# Fitting a nanobody to a Micromonospora anti-sigma factor antagonist

This site on the anti-sigma factor antagonist from Micromonospora poses a problem of mixed chemistry. Loops, strands and the end of a helix place exposed backbone, charged side chains and small hydrophobic patches side by side. A binder has to cover the nonpolar surface while finding partners for the polar groups it shields from water. All structures here are predictions, and the effects on binding are computed from them rather than measured.

Target sequence: MGQHSDRFHVEITVGDQVVDVRAVGEIDIATVGSFRAALWAAPARPLLRLDLSGVRVLSAAAVRTLIAAHLRVRARGGELVLVDPDPVVARVLRAAGLHRVLPVRQSATVATAGVTELVPA

Starting nanobody (VHH): EVQLVESGGGLVQAGGSLRLSCAASGFSISNYKTYWYRQAPGKEREWVAAIRPDGTANYADSVKGRFTISRDNSKNTVYLQMNSLKPEDTAVYYCNVVRFEYYEIAESYWGQGTQVTVSS

Predicted starting complex, target first:
Amino acid sequence: MGQHSDRFHVEITVGDQVVDVRAVGEIDIATVGSFRAALWAAPARPLLRLDLSGVRVLSAAAVRTLIAAHLRVRARGGELVLVDPDPVVARVLRAAGLHRVLPVRQSATVATAGVTELVPA
Amino acid sequence: EVQLVESGGGLVQAGGSLRLSCAASGFSISNYKTYWYRQAPGKEREWVAAIRPDGTANYADSVKGRFTISRDNSKNTVYLQMNSLKPEDTAVYYCNVVRFEYYEIAESYWGQGTQVTVSS
């Protein structure tokens, strides 16, 4: 098994309204090109959800890529949302100030009392 | 009842123009992002244009300079003005309206589609 194939991969699911992108592994200088290519291959939809739950390392190069992706998605009429960063990755996003630019969400189930946002009728 | 109805499609010669309409009933279209998509036979659905509630418009590269999206709130209708039409613009055109709450899609409605055929 090659080191590069073990370090990073991306899964893309294209729906009518949402493109779901799941990133897994380390996003650093060696892998950021693959990360960018996957984001740029996504078709334009109202929502691009980037699942970061499998990301162990988020480098400065990856942060720059996320900013560029944000701008591109908005220029195509959509919104980019980051989902489920682990605490280490969330800290990187916060330190870079990216949480003020891009929405960052944690998943919640409808069945839990701990749902962060319930909107009344 | 909530309804979204497209109209304005038809057969036109290359270089011609068409204006598509997307008329909403049962809700105010001004509160929604409106998207135009198109789908040719055997191809994936392709985004064409979008207009945000604030009026900001965005276009796919393939249609920039030729297509214009606009909204008339008094008629509760979004338009797609298509000029300088080419045979590759031939497709069924769909409008889709979307409202977000906290970066989730809260509501989405689709029209039935309207056929545009551009002959060479």

Numbering is sequential along each chain and follows no antibody scheme. Each design adds a mutation to the baseline, meaning the best design so far.

## The target's Q17 and the end of its helix

As a result of S108Q, predicted affinity decreases sharply. S108, in the binder's CDR3, hydrogen-bonds to the target's Q17. Glutamine can also hydrogen-bond, but its extra length may not fit here. The variant cannot be placed reliably on the target, so that remains a guess.

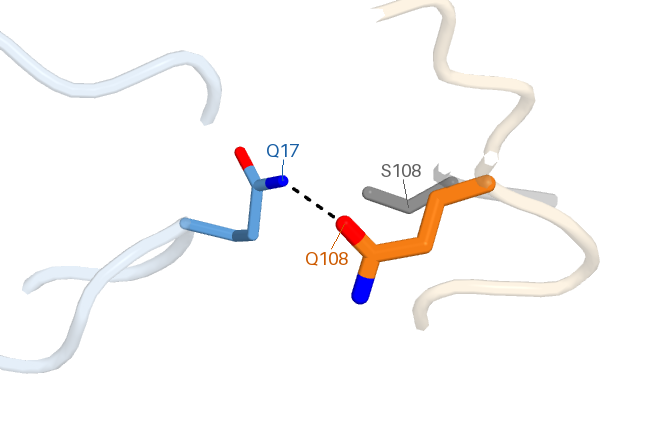
S108Q beside the target's Q17, with the old side chain gray, the new one orange and the target blue. Throughout, dashed lines are the polar contacts of just the one model drawn; a bond that most other predictions lack is treated as absent in the text.

The N58W variant's modelled grip is far looser than before. N58, in CDR2, rests against the target's A75 at the helix end and hydrogen-bonds to its backbone. With tryptophan, no convincing complex emerges. Presumably the bulky indole cannot stand in for a small amide so close to the main chain.

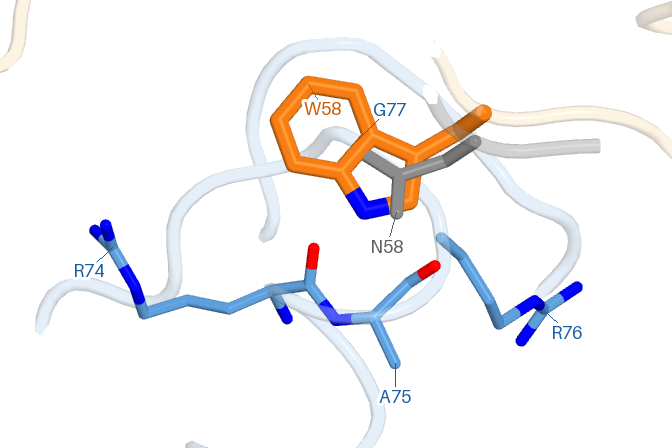
N58W with the target's R74, A75, R76 and G77.

As a result of S108A, predicted affinity toward the target is gained. Alanine gives up the hydrogen bond to the target's Q17 and simply lies against it. The binder's W110 also loses its bond to Q17, and its F100 and Y102 leave the target's E79 and E117, while its N58 reaches the target's G77. These contacts do not readily explain the gain, but alongside S108Q they suggest that small size matters more here than hydrogen bonding. S108A enters the baseline.

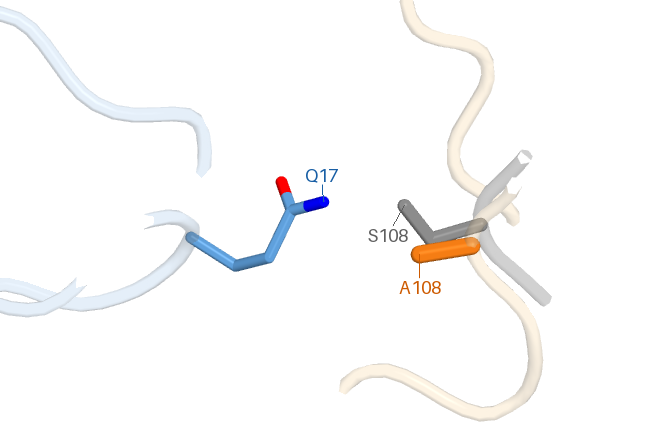
S108A beside the target's Q17.

## CDR3 and CDR1 against the strands and loops

Y102N: a better binder, by prediction. In the baseline, this CDR3 tyrosine has no stable partner, whereas the asparagine variant makes a backbone hydrogen bond with the target's R105. The binder's V98, Y103 and I105 also pick up the target's Q17, L47 and V18, respectively, although its K33 loses a salt bridge to the target's E79. Shedding the large phenol ring may let the loop settle closer. Y102N is carried forward.

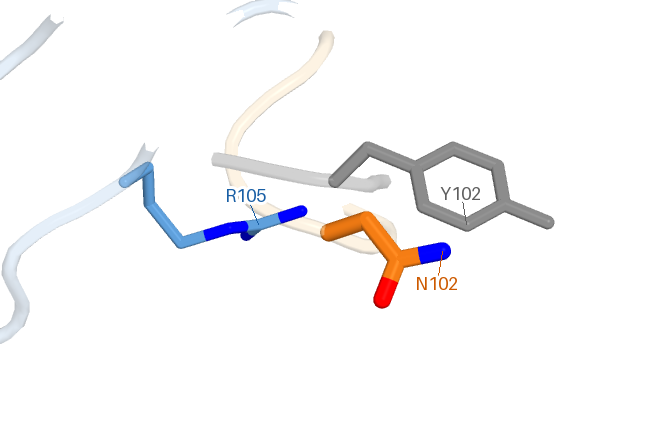
Y102N beside the target's R105.

K33R, compared with the baseline, produces tighter predicted binding. This CDR1 lysine is left hydrogen-bonding to the backbone of the target's P46. Arginine bonds to the G77 backbone instead, lies along E79 and restores the salt bridge, probably because its broad guanidinium can serve backbone and carboxylate together. Nearby packing shifts both ways, with the binder's F100 regaining the target's E79 and its Y103 leaving the target's L47. K33R joins the baseline.

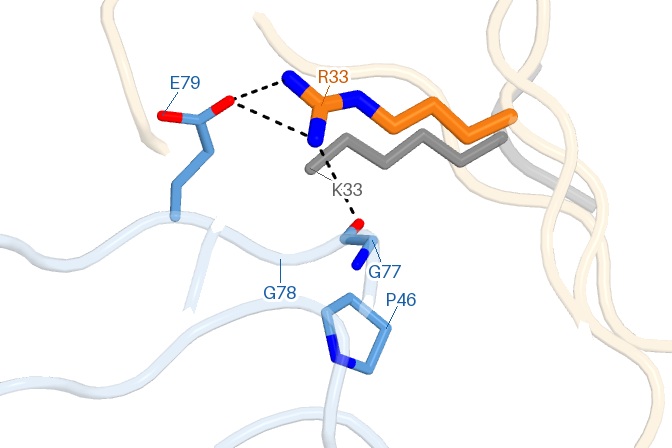
K33R with the target's P46, G77, G78 and E79.

As a result of Y35S, computed affinity falls steeply. Y35, in CDR1, covers the target's P46 and G77 and hydrogen-bonds to the G77 backbone. Serine keeps no lasting contact, apparently being too short for either job, and the binder's N58 loses its bond to the target's A75 backbone. Tyrosine stays.

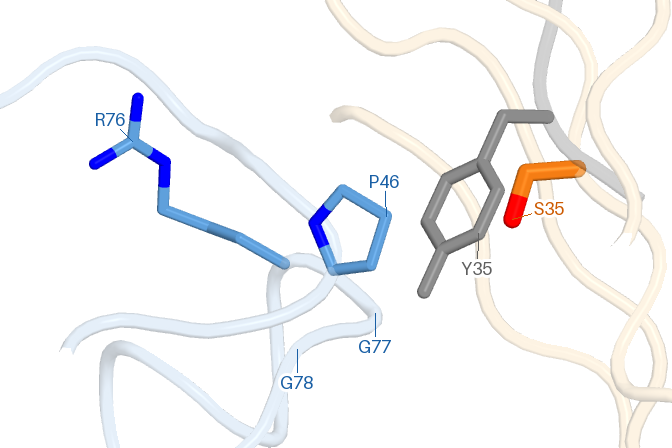
Y35S with the target's P46, R76, G77 and G78.

The N102H variant's predicted grip is no tighter or looser than before. Histidine makes the same backbone hydrogen bond with the target's R105 as asparagine does. A main-chain bond plausibly tolerates either side chain, both smaller than the original tyrosine. The baseline keeps N102.

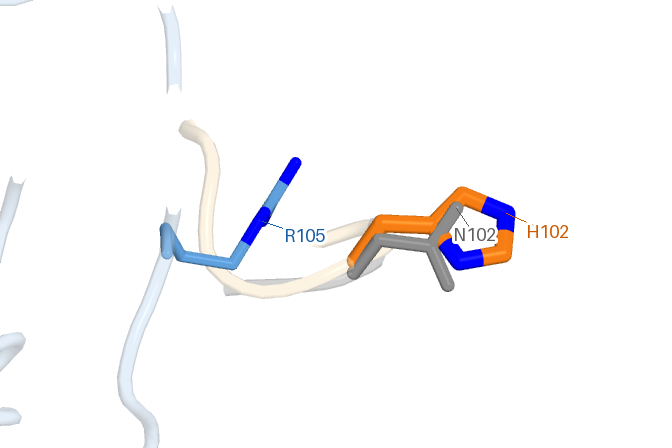
N102H beside the target's R105.

With I105P, modelled affinity is neither gained nor lost. This CDR3 isoleucine leans on the target's Q17 and L47, and proline on Q17 and V18. The binder's Y103 takes over contact with L47, its R33 moves from the target's G77 backbone to that of P46, and its R52 loses a salt bridge to the target's E79. The exchanges seem to cancel, and I105 remains.

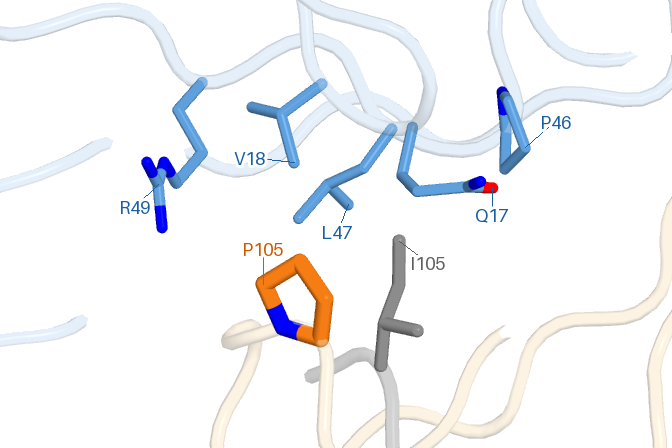
I105P with the target's Q17, V18, P46, L47 and R49.

E104S: no appreciable change in predicted binding. This CDR3 glutamate pairs with the target's R105 in the starting design but has no regular partner in the baseline. Serine only grazes the target's L47, and the bond between the binder's N102 and the target's R105 disappears at no evident cost, so that bond alone may not explain the gain from Y102N. E104 is retained.

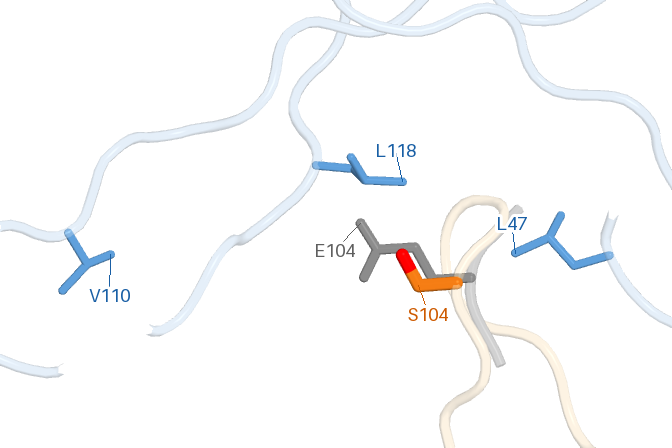
E104S with the target's L47, V110 and L118.

## Around the target's P46 and G77 loops

R52K, compared with the baseline, produces roughly equivalent computed binding. R52, in CDR2, hydrogen-bonds to the backbone of the target's R74 and G78 and forms a salt bridge with E79. Lysine gives these up and rests on G77, while both side chains sit near the like charge of R74. The contacts leave it unclear why so little changes, though the binder's R33 may be partner enough for E79. R52 stays.

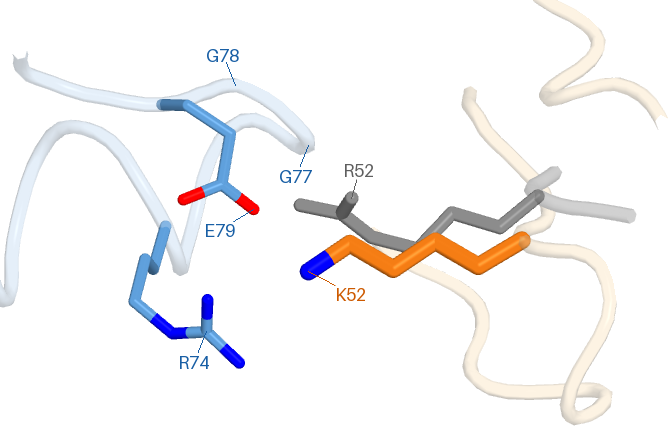
R52K with the target's R74, G77, G78 and E79.

As a result of Y35K, predicted affinity drops drastically. The ring that covers the target's P46 and G77 is gone, and no trustworthy model of the complex remains. Lysine has the reach that serine lacks, so the two results suggest that the flat ring and its hydroxyl matter more than length. The mutation is discarded.

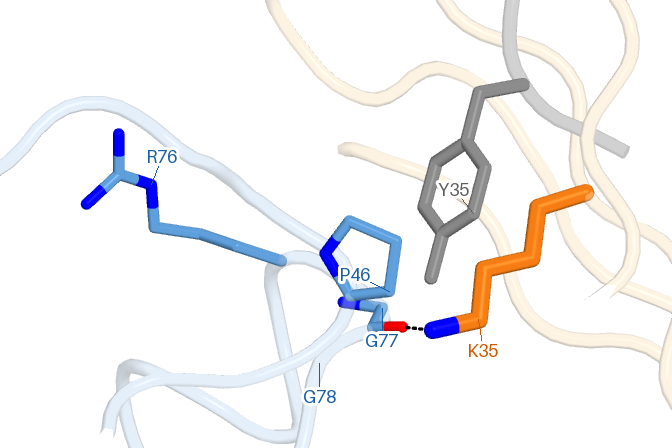
Y35K with the target's P46, R76, G77 and G78.

The N31G variant's modelled grip is much the same as before. Neither asparagine nor glycine engages the target consistently from this CDR1 position, so there is probably little to lose. N31 remains.

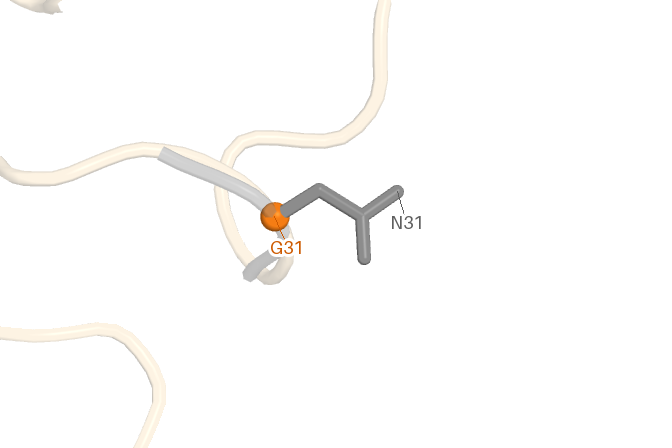
N31G, with no target residue near enough to draw.

As a result of F100K, a great deal of predicted affinity is lost. F100, in CDR3, spreads across the target's P46, L47 and E79. Lysine holds only P46, adding a hydrogen bond to its backbone. The binder's R33 also loses its bond to the target's G77, and its W110 leaves the target's D16. A new polar bond seems poor compensation for putting a charge where a ring covers nonpolar surface. F100 is kept.

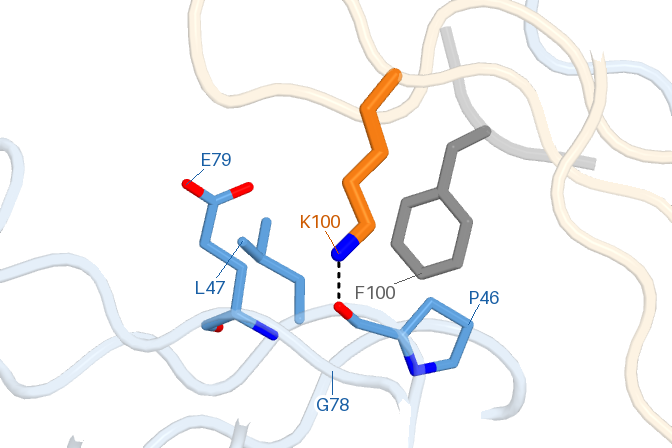
F100K with the target's P46, L47, G78 and E79.

I29L: essentially no change in computed binding. Neither side chain keeps contact with the target from this part of CDR1, and swapping similar hydrophobic residues probably leaves the loop much as it is. I29 stays.

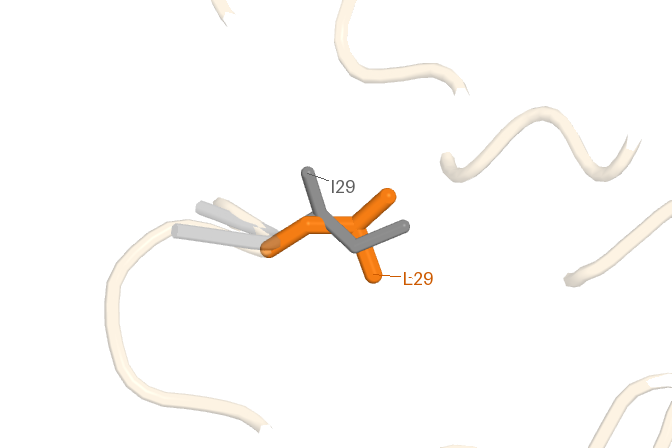
I29L, with no target residue in drawing range.

N58I, compared with the baseline, produces far looser predicted binding. Asparagine sits against the target's A75 and R76 and bonds to the A75 backbone, whereas isoleucine merely brushes R74 through G77. The binder's N96 also loses its hydrogen bond to the target's Q17, although its W110 gains contact there. Together with N58W, this points to a need for a compact polar group at the helix end. N58 is retained.

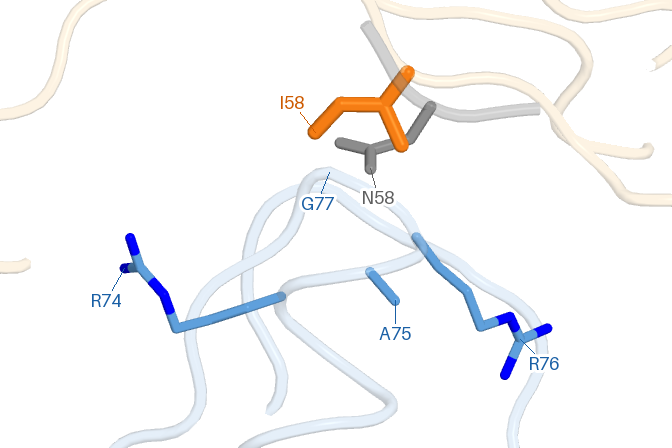
N58I with the target's R74, A75, R76 and G77.

## The whole interface

The best design carries K33R, Y102N and S108A. It is predicted to bind far better than the starting nanobody, and its interface is modelled with confidence.

Final sequence: EVQLVESGGGLVQAGGSLRLSCAASGFSISNYRTYWYRQAPGKEREWVAAIRPDGTANYADSVKGRFTISRDNSKNTVYLQMNSLKPEDTAVYYCNVVRFENYEIAEAYWGQGTQVTVSS

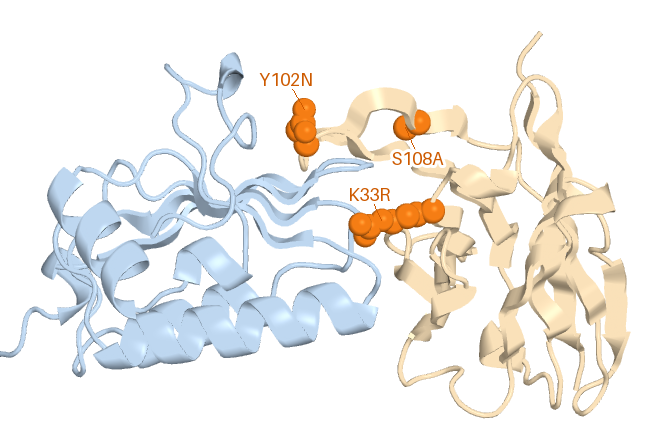
The final complex, with the target pale blue, the binder pale orange and the side chains that differ from the start as orange spheres.

The predictions favor an interface built around the target's P46, L47 and the stretch from A75 to E79. The binder's Y35 and F100 supply aromatic cover, N58 offers a small amide to exposed backbone, and arginine at 33 reaches both the target's G77 backbone and E79. In CDR3, they favor a small alanine at 108 and asparagine or histidine over tyrosine at 102. Binder positions 29, 31, 52, 104 and 105 each tolerate the one substitution tried, while its R45, W47, N96, V98, Y103 and W110 make contacts whose importance is untested. What the predictions disfavor is lysine in place of either aromatic ring, a short side chain at 35, hydrophobic bulk at 58 and a long side chain at 108.